# Substitutions in a minibinder against a Bacteroidales nucleotidyltransferase family protein

The target is a nucleotidyltransferase family protein from Bacteroidales, or possibly one domain of it.

Target sequence: MNALIFAAGLGTRLRPLTDSCPKALVEVGGEPMLGRVISRVVAAGADRIVVNVHHFPDMVADYLRRTDFGVDVLVSDERDCLLDTGGGLLKAMPLFDNDEPILLHNADILTDSPLGGQIGAHRASGADATLLVDLRESSRRLLFDGSMRMRGWARADFSEVRPSGLDTSGLEPLAFGGVHVVSRSVEPLLEEYALVHGRAFSITDFYVAVCGRSVIRGFRPAGIYRWYDIGRQTSLAAARTAVGAGLL

Starting binder: MIKVKFYRKGDVILALYKYNGKFVDYLMFVKKEGEWYVSPSDFSIKEMLEFIKKEGFKLVKEEELPKDVEKIVEEITARIKKGEFDILDNQ

Predicted structure:
């Protein structure tokens, strides 16, 4: 199985820590986040891993070279242009030499969400993409129908809804968790999107644009799991506290 | 100087961090199946303050917090004060 780990973020909200260290190498419980995420996707069955890099690209590449994860780990080097998650996925596609699904995971998310269940749900449904979602307070939400198919996106107050004119009256708003599985069927859609929007784009903007003509499903875990975004100083402190307490 | 203000509405607790008189960051706690968890949120500080007002959160004292939330907040705040995060105001 394939995985892409998004490690190209600038980490500006963690300065001064990230003035000398890429966000992906910020430590939680004495271990770099990138290493934790790689170990997590390997444990879920990934055996071909791509890591995209931009900020301190040689530091990330050096870390990957010194660390044996027991599987192939390749670098997609974005040092010349920050491509965002959608552009980063499109650039990384040629590094996957097979037709297996690609597990997408942000390097700055510490979580024990059920990867095996999510991968299994993706394969069983034949969806183009399967997104980790949950009910939580957020400023932006994805909108799902009764079969958990993505139909759109909205701000929490519904002051902005996409696509324009979408009838939201049967849709459930859920927050996206930054863990997703895509089939290779998304590649031509990504290429088409990039021709219109340029090569730097958010994968969320892409999902919103194509959800009406592709099958993008939400995966909402049945059980409780923990989820920490280490992109803010209080969230990083919370993640470190949880690991110190043995919760992850 | 770091100070923390607490707000509660039902099963949601917000800890808002002030640094030199300005709100700079926050934590959100939600109760699930009888236990409290840190919940991620993508609100800006401005959006969080509007959310507190719109939803009618009440200011509460630290001693009114659930014991497990109070302990977690104390540990997180201690990490911030030790200089694990020297600057809360960035970007």
């Amino acid at each position: 199985m394939n995985a892409l780990i998004f490690a190209a973020g600038l980490g500006t909200r963690l300065r001064p820590l990230t003035d000398s260290c890429p966000k992906a190498l910020v430590e939680v419980g004495g271990e770099p986040m990138l290493g934790r995420v790689i170990s997590r996707v390997v444990a879920a069955g990934a055996d071909r891993i791509v890591v995209n890099v931009h900020h301190f690209p040689d530091m990330v590449a050096d870390y990957l070279r010194r660390t044996d994860f027991g599987v192939d780990v390749l670098v997609s080097d974005e040092r010349d242009c920050l491509l965002d998650t959608g552009g980063g996925l499109l650039k990384a596609m040629p590094l996957f030499d097979n037709d297996e699904p690609i597990l997408l995971h942000n390097a700055d998310i510490l979580t024990d969400s059920p990867l095996g269940g999510q991968i299994g749900a993706h394969r069983a449904s034949g969806a183009d993409a399967t997104l980790l979602v949950d009910l939580r307070e957020s400023s932006r939400r994805l909108l799902f129908d009764g079969s958990m198919r993505m139909r759109g996106w909205a701000r929490a107050d519904f002051s902005e809804v996409r696509p324009s004119g979408l009838d939201t009256s049967g849709l459930e708003p859920l927050a996206f968790g930054g863990v997703h599985v895509v089939s290779r069927s998304v590649e031509p859609l990504l290429e088409e999107y990039a021709l219109v929007h340029g090569r730097a784009f958010s994968i969320t903007d892409f999902y919103v644009a194509v959800c009406g003509r592709s099958v993008i499903r939400g995966f909402r875990p049945a059980g409780i799991y923990r989820w920490y975004d280490i992109g803010r100083q209080t969230s990083l402190a919370a993640a470190r506290t949880a690991v110190g307490a043995g919760l992850l | 100087m770091i100070k923390v203000k607490f707000y509660r509405k039902g099963d949601v607790i917000l800890a808002l961090y002030k640094y030199n008189g300005k709100f700079v960051d926050y934590l959100m706690f939600v109760k699930k199946e009888g236990e409290w968890y840190v919940s991620p949120s993508d609100f800006s500080i401005k959006e969080m303050l509007e959310f507190i007002k719109k939803e009618g959160f009440k200011l509460v004292k630290e001693e009114e917090l659930p014991k497990d939330v109070e302990k977690i907040v104390e540990e997180i705040t201690a990490r911030i004060k030790k200089g694990e995060f020297d600057i809360l105001d960035n970007q």

All structures and binding changes here are computed predictions, not laboratory measurements.

## 1. Binder positions 40 and 42

What follows from glutamate in place of Pro40 and phenylalanine in place of Asp42? In the starting design, our first reference, this loop proline rests against target Arg136 and Trp227, while the aspartate hydrogen-bonds to target Ser139.

Computed binding goes down. Glu40 forms a salt bridge with target Arg232 but sits near the target's negative Asp229, and Phe42 trades the Ser139 bonds for other contacts. Repulsion and lost hydrogen bonding may outweigh the gains.

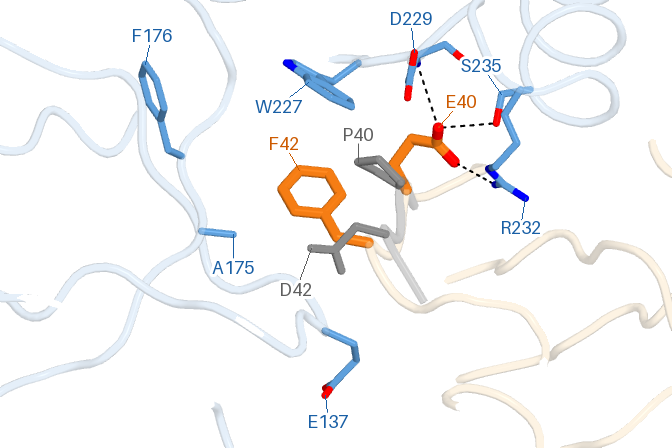
Glu40 and Phe42 (orange) replace proline and aspartate (gray) near target Trp227, Asp229 and Arg232 (blue). The close-ups each come from a single predicted structure, whose polar contacts are dashed; the discussion ignores those that don't recur across predictions.

## 2. Binder positions 85 and 88

Phe85 touches target Gln233, Leu236 and Ala237, while Leu88 has no steady partner. How does a mutant fare with serine in place of Phe85 and phenylalanine in place of Leu88?

The prediction is about the same, and the reference stays. Neither new residue holds a target contact, suggesting that the packing at 85 is dispensable.

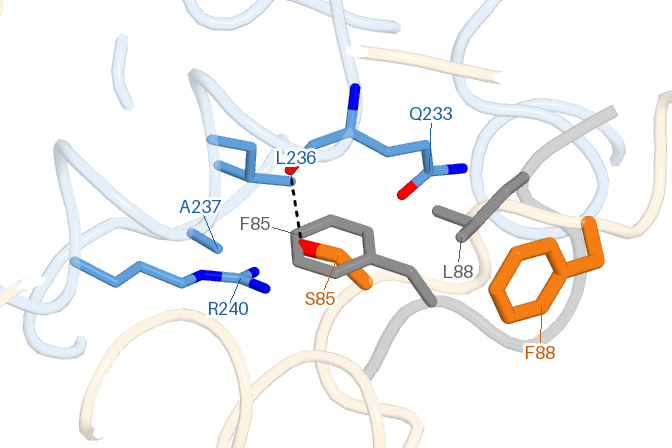
Ser85 and Phe88 replace phenylalanine and leucine, with target Gln233, Leu236 and Ala237.

## 3. Binder positions 33 and 76

What about arginine in place of Glu33, a loop residue against target Ile224, and valine in place of Ile76, a helix residue against target Ala237, Ala238 and Thr241?

The modelled interface improves, and this mutant becomes the reference. Arg33 adds a hydrogen bond to the backbone of target Ala222; Val76 keeps the alanines but releases Thr241. Arginine's reach, an easier fit between helices, or both could be responsible.

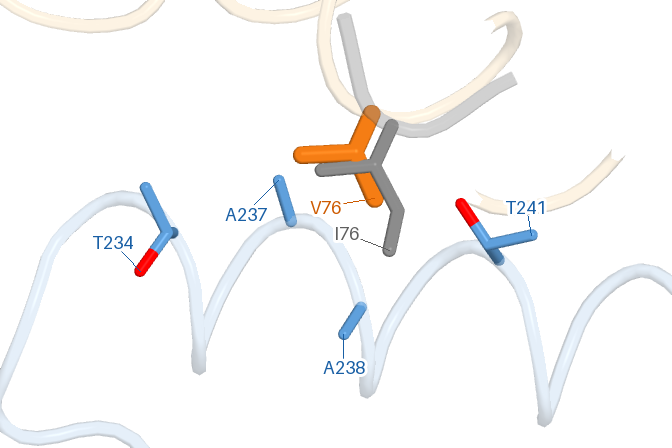
Valine replaces Ile76 beside target Ala237, Ala238 and Thr241.

## 4. Binder positions 43 and 76

Phe43 lies along target Glu137, Ser138 and Ser139, and Val76 against the target's helix alanines. What happens with methionine in place of Phe43 and isoleucine in place of Val76?

The mutant comes out behind in the prediction. Met43 only grazes the target loop, while Ile76 regains target Thr241. Losing the ring's broad surface may be costly, though both comparisons at 76 also fit a preference for valine.

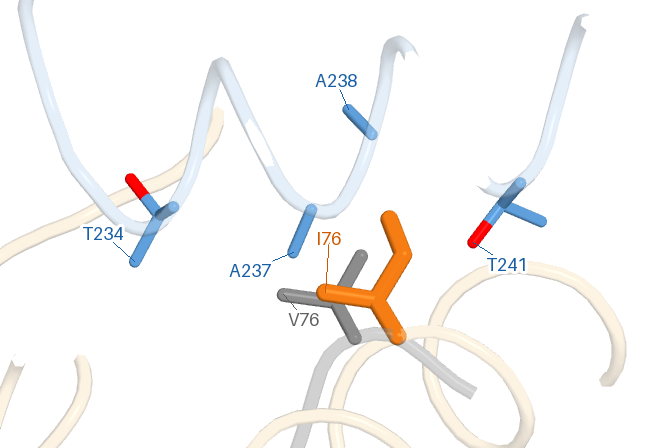
Isoleucine replaces Val76 beside target Ala237, Ala238 and Thr241.

## 5. Binder positions 26 and 86

Tyr26, on a strand, leans on target Arg232 and bonds through its backbone to that residue and Thr234; Asp86 touches target Pro16. What do tryptophan in place of Tyr26 and histidine in place of Asp86 do?

The pair is predicted to boost binding and is carried forward. The old contacts persist, and His86 adds a backbone hydrogen bond to target Gln233. Binder Ser41 and Asp42 also gain bonds to the target backbone at Glu137 and Arg140, respectively. The larger ring may subtly reseat the binder, but neither substitution is tested alone.

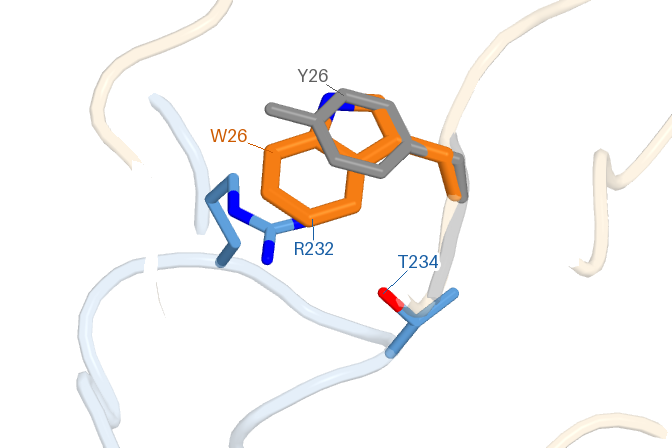
Tryptophan replaces Tyr26 next to target Arg232 and Thr234.

## 6. Binder positions 43 and 88

What comes of tyrosine in place of Phe43, which covers target Glu137 through Ser139, and lysine in place of Leu88, which now touches target Arg15?

Computed binding holds roughly level, so neither is kept. Tyr43 retains the packing and hydrogen-bonds to Glu137, but Lys88 leaves Arg15 and binder Asp42 loses its bond to target Arg140. Gains and losses may cancel.

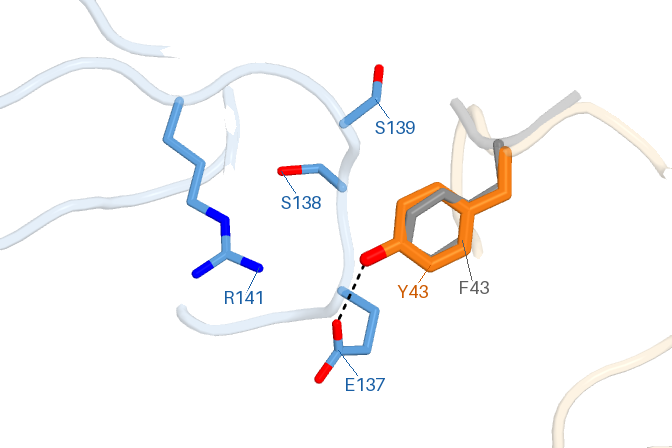
Tyrosine replaces Phe43 along target Glu137, Ser138 and Ser139.

## 7. Binder positions 26 and 27

Trp26 rests on target Arg232, and Leu27 on target Thr234. How does the complex respond to tyrosine in place of Trp26 and valine in place of Leu27?

The modelled interface deteriorates sharply. Both positions keep their partners, yet binder Ser41 and Asp42 lose their recently gained bonds. Smaller side chains may seat the strand differently, though the contacts do not explain so large a drop.

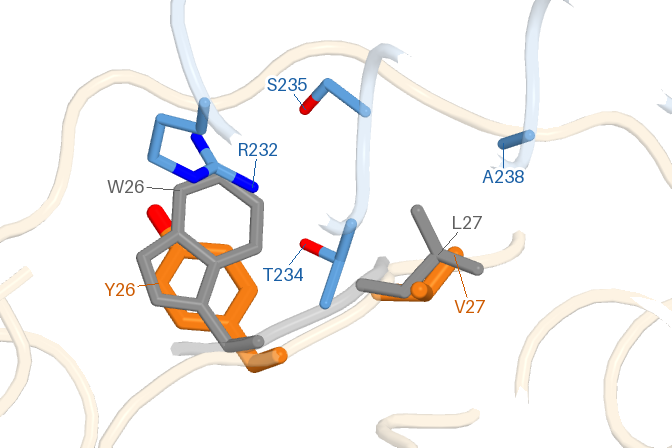
Tyr26 and Val27 replace tryptophan and leucine near target Arg232 and Thr234.

## 8. Binder positions 37 and 40

Tyr37 meets target Ile224 and Arg226, while Pro40 meets target Arg136 and Trp227. What is the effect of phenylalanine in place of each?

The substitutions are predicted to destabilize the complex. Phe37 keeps the same neighbors; Phe40 bonds through its backbone to Arg136 and lies against Trp227 and target Asp229. The loop may miss proline's rigidity, although the lost tyrosine hydroxyl could also matter.

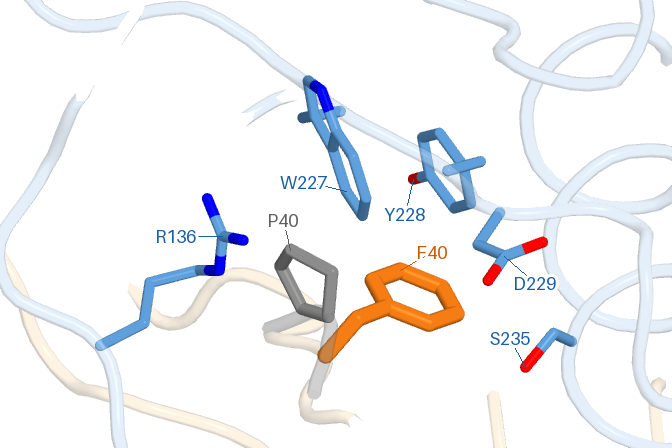
Phenylalanine replaces Pro40 among target Arg136, Trp227 and Asp229.

## 9. Binder positions 25 and 79

Asp25 forms a salt bridge with target Arg232 and hydrogen-bonds to target Thr234. Arg79 lies on the target helix, bonding to its Thr241. What results from tyrosine in place of Asp25 and serine in place of Arg79?

Computed binding goes down steeply. The binder cannot be placed reliably, so its new contacts are unknown. Plausibly, tyrosine lacks the charge to pair with Arg232 and serine lacks the reach to meet Thr241.

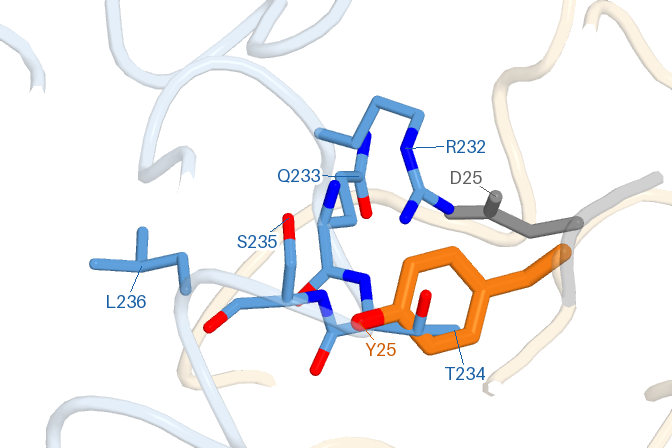
Tyrosine replaces Asp25, overlaid on the reference pose near target Arg232 and Thr234.

## 10. Binder positions 41 and 80

What happens with tyrosine in place of Ser41, which bonds to the backbone of target Glu137, and threonine in place of Ile80, which just brushes target Thr234?

This mutant comes out far behind in the prediction. Tyr41 gives up that bond and lies against target Arg232, Thr80 makes no lasting contact, and binder Asp42 loses target Arg140. A bulky ring may disturb a loop shaped around serine, while threonine could weaken the binder's own packing.

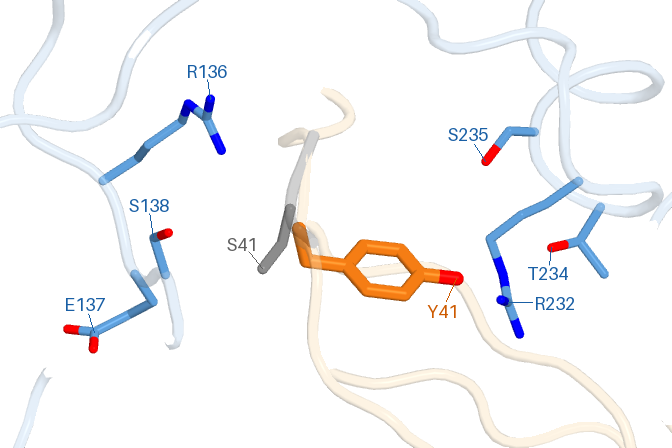
Tyrosine replaces Ser41 near target Glu137 and Arg232.

## 11. Binder positions 59 and 88

Leu59 has no steady target partner, and Leu88 touches target Arg15. What do glutamate in place of Leu59 and phenylalanine in place of Leu88 bring?

Predicted binding is essentially unchanged, and the reference stands. Neither new residue engages the target, so the Arg15 contact probably contributes little.

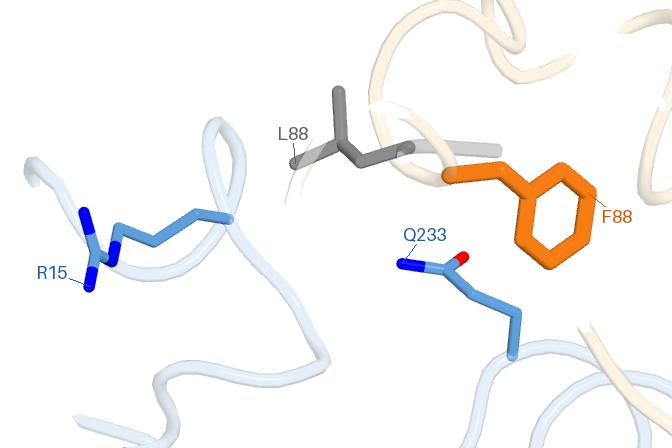
Phenylalanine replaces Leu88, with target Arg15 and Gln233.

## 12. Binder positions 26 and 33

Trp26 leans on target Arg232, and Arg33 bonds to target Ala222. How does the design fare with tyrosine in place of Trp26 and asparagine in place of Arg33?

The pair is predicted to diminish binding. Asn33 touches target Ile224 but misses Ala222, and binder Glu84 loses its salt bridge to target Arg240. Tyr26 keeps its local contacts, yet the binder's bonds to the backbone of target Glu137 and Arg140 vanish again, hinting that tryptophan supports them indirectly.

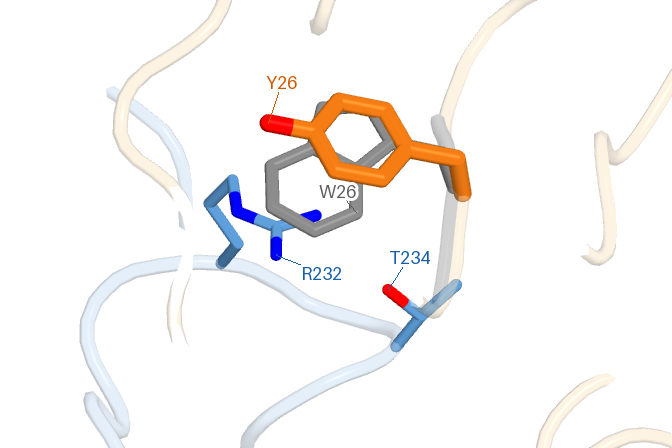
Tyrosine replaces Trp26 next to target Arg232 and Thr234.

## 13. Binder positions 85 and 86

What follows from valine in place of Phe85, now touching target Gln233, and aspartate in place of His86, which contacts target Pro16 and Gln233?

The modelled interface is about as good as before, and neither substitution is adopted. Val85 meets target Gln233, Leu236 and Ala237, and Asp86 keeps histidine's contacts. This tolerance points toward Trp26 as the source of mutant 5's gain, unless valine masks a loss here.

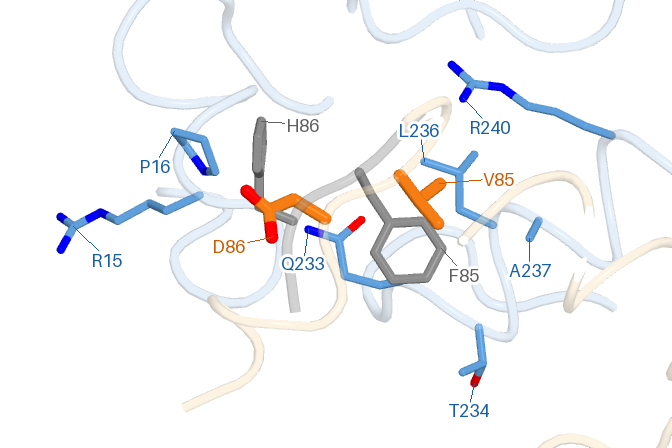
Val85 and Asp86 replace phenylalanine and histidine near target Pro16, Gln233 and Leu236.

## 14. Binder positions 25 and 51

Asp25 engages target Arg232 and Thr234, while Phe51 rests against target Glu137. What about leucine in place of Asp25 and serine in place of Phe51?

The changes are predicted to destabilize the complex severely, leaving no trustworthy arrangement to inspect. Leucine is near aspartate in size but offers neither charge nor side-chain hydrogen bonding. Together with mutant 9, this implicates Asp25, though removing the Phe51 ring may contribute.

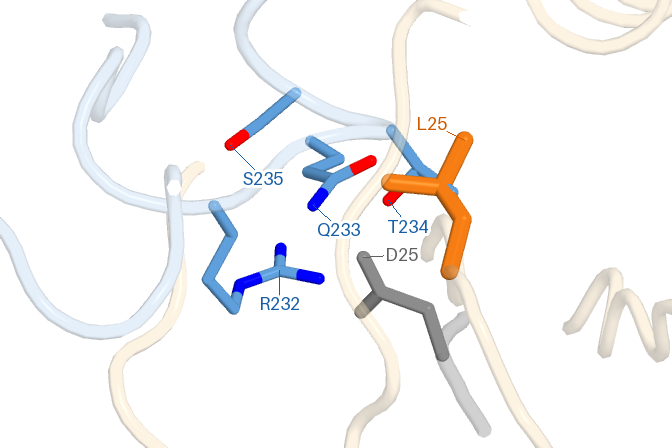
Leucine replaces Asp25, overlaid on the reference pose beside target Arg232 and Thr234.

## 15. Binder positions 27 and 42

Leu27 touches target Thr234, and Asp42 hydrogen-bonds to target Ser139 and Arg140. What comes of isoleucine in place of Leu27 and histidine in place of Asp42?

Computed binding goes far down, and the binder's placement becomes uncertain. Histidine may fit poorly where a compact carboxylate accepts backbone hydrogen bonds. Alternatively, position 27 may not tolerate branching next to the backbone, which isoleucine shares with the valine of mutant 7.

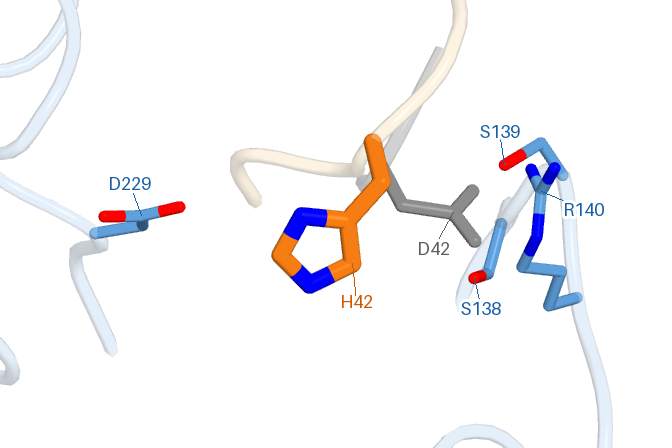
Histidine replaces Asp42 near target Ser138, Ser139 and Arg140.

## What the target wants from a binder

The best design in the predictions is mutant 5, which differs from the start by Trp26, Arg33, Val76 and His86 and has a confidently modelled interface.

Final sequence: MIKVKFYRKGDVILALYKYNGKFVDWLMFVKKRGEWYVSPSDFSIKEMLEFIKKEGFKLVKEEELPKDVEKIVEEVTARIKKGEFHILDNQ

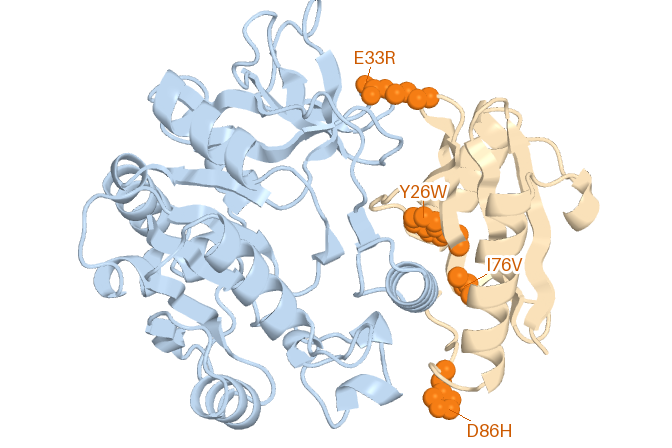
The whole final complex, with the target pale blue, the binder pale orange and side chains that differ from the start as orange spheres.

Because substitutions come in pairs, preferences at single positions are inferences. Against target Arg232 and Thr234, the predictions favor a binder strand with a carboxylate at 25, tryptophan at 26 and leucine at 27. Along the target's Arg136 to Arg140 stretch, they favor a loop with rigid Pro40, small hydrogen-bonding Ser41 and Asp42, and an aromatic ring at 43. A long hydrogen-bond donor at 33 and compact valine at 76 are favored together.

The predictions argue against uncharged replacements at binder position 25, bulky residues at 40 to 42, and valine or isoleucine at 27. Binder positions 59, 85, 86 and 88 appear to leave more freedom.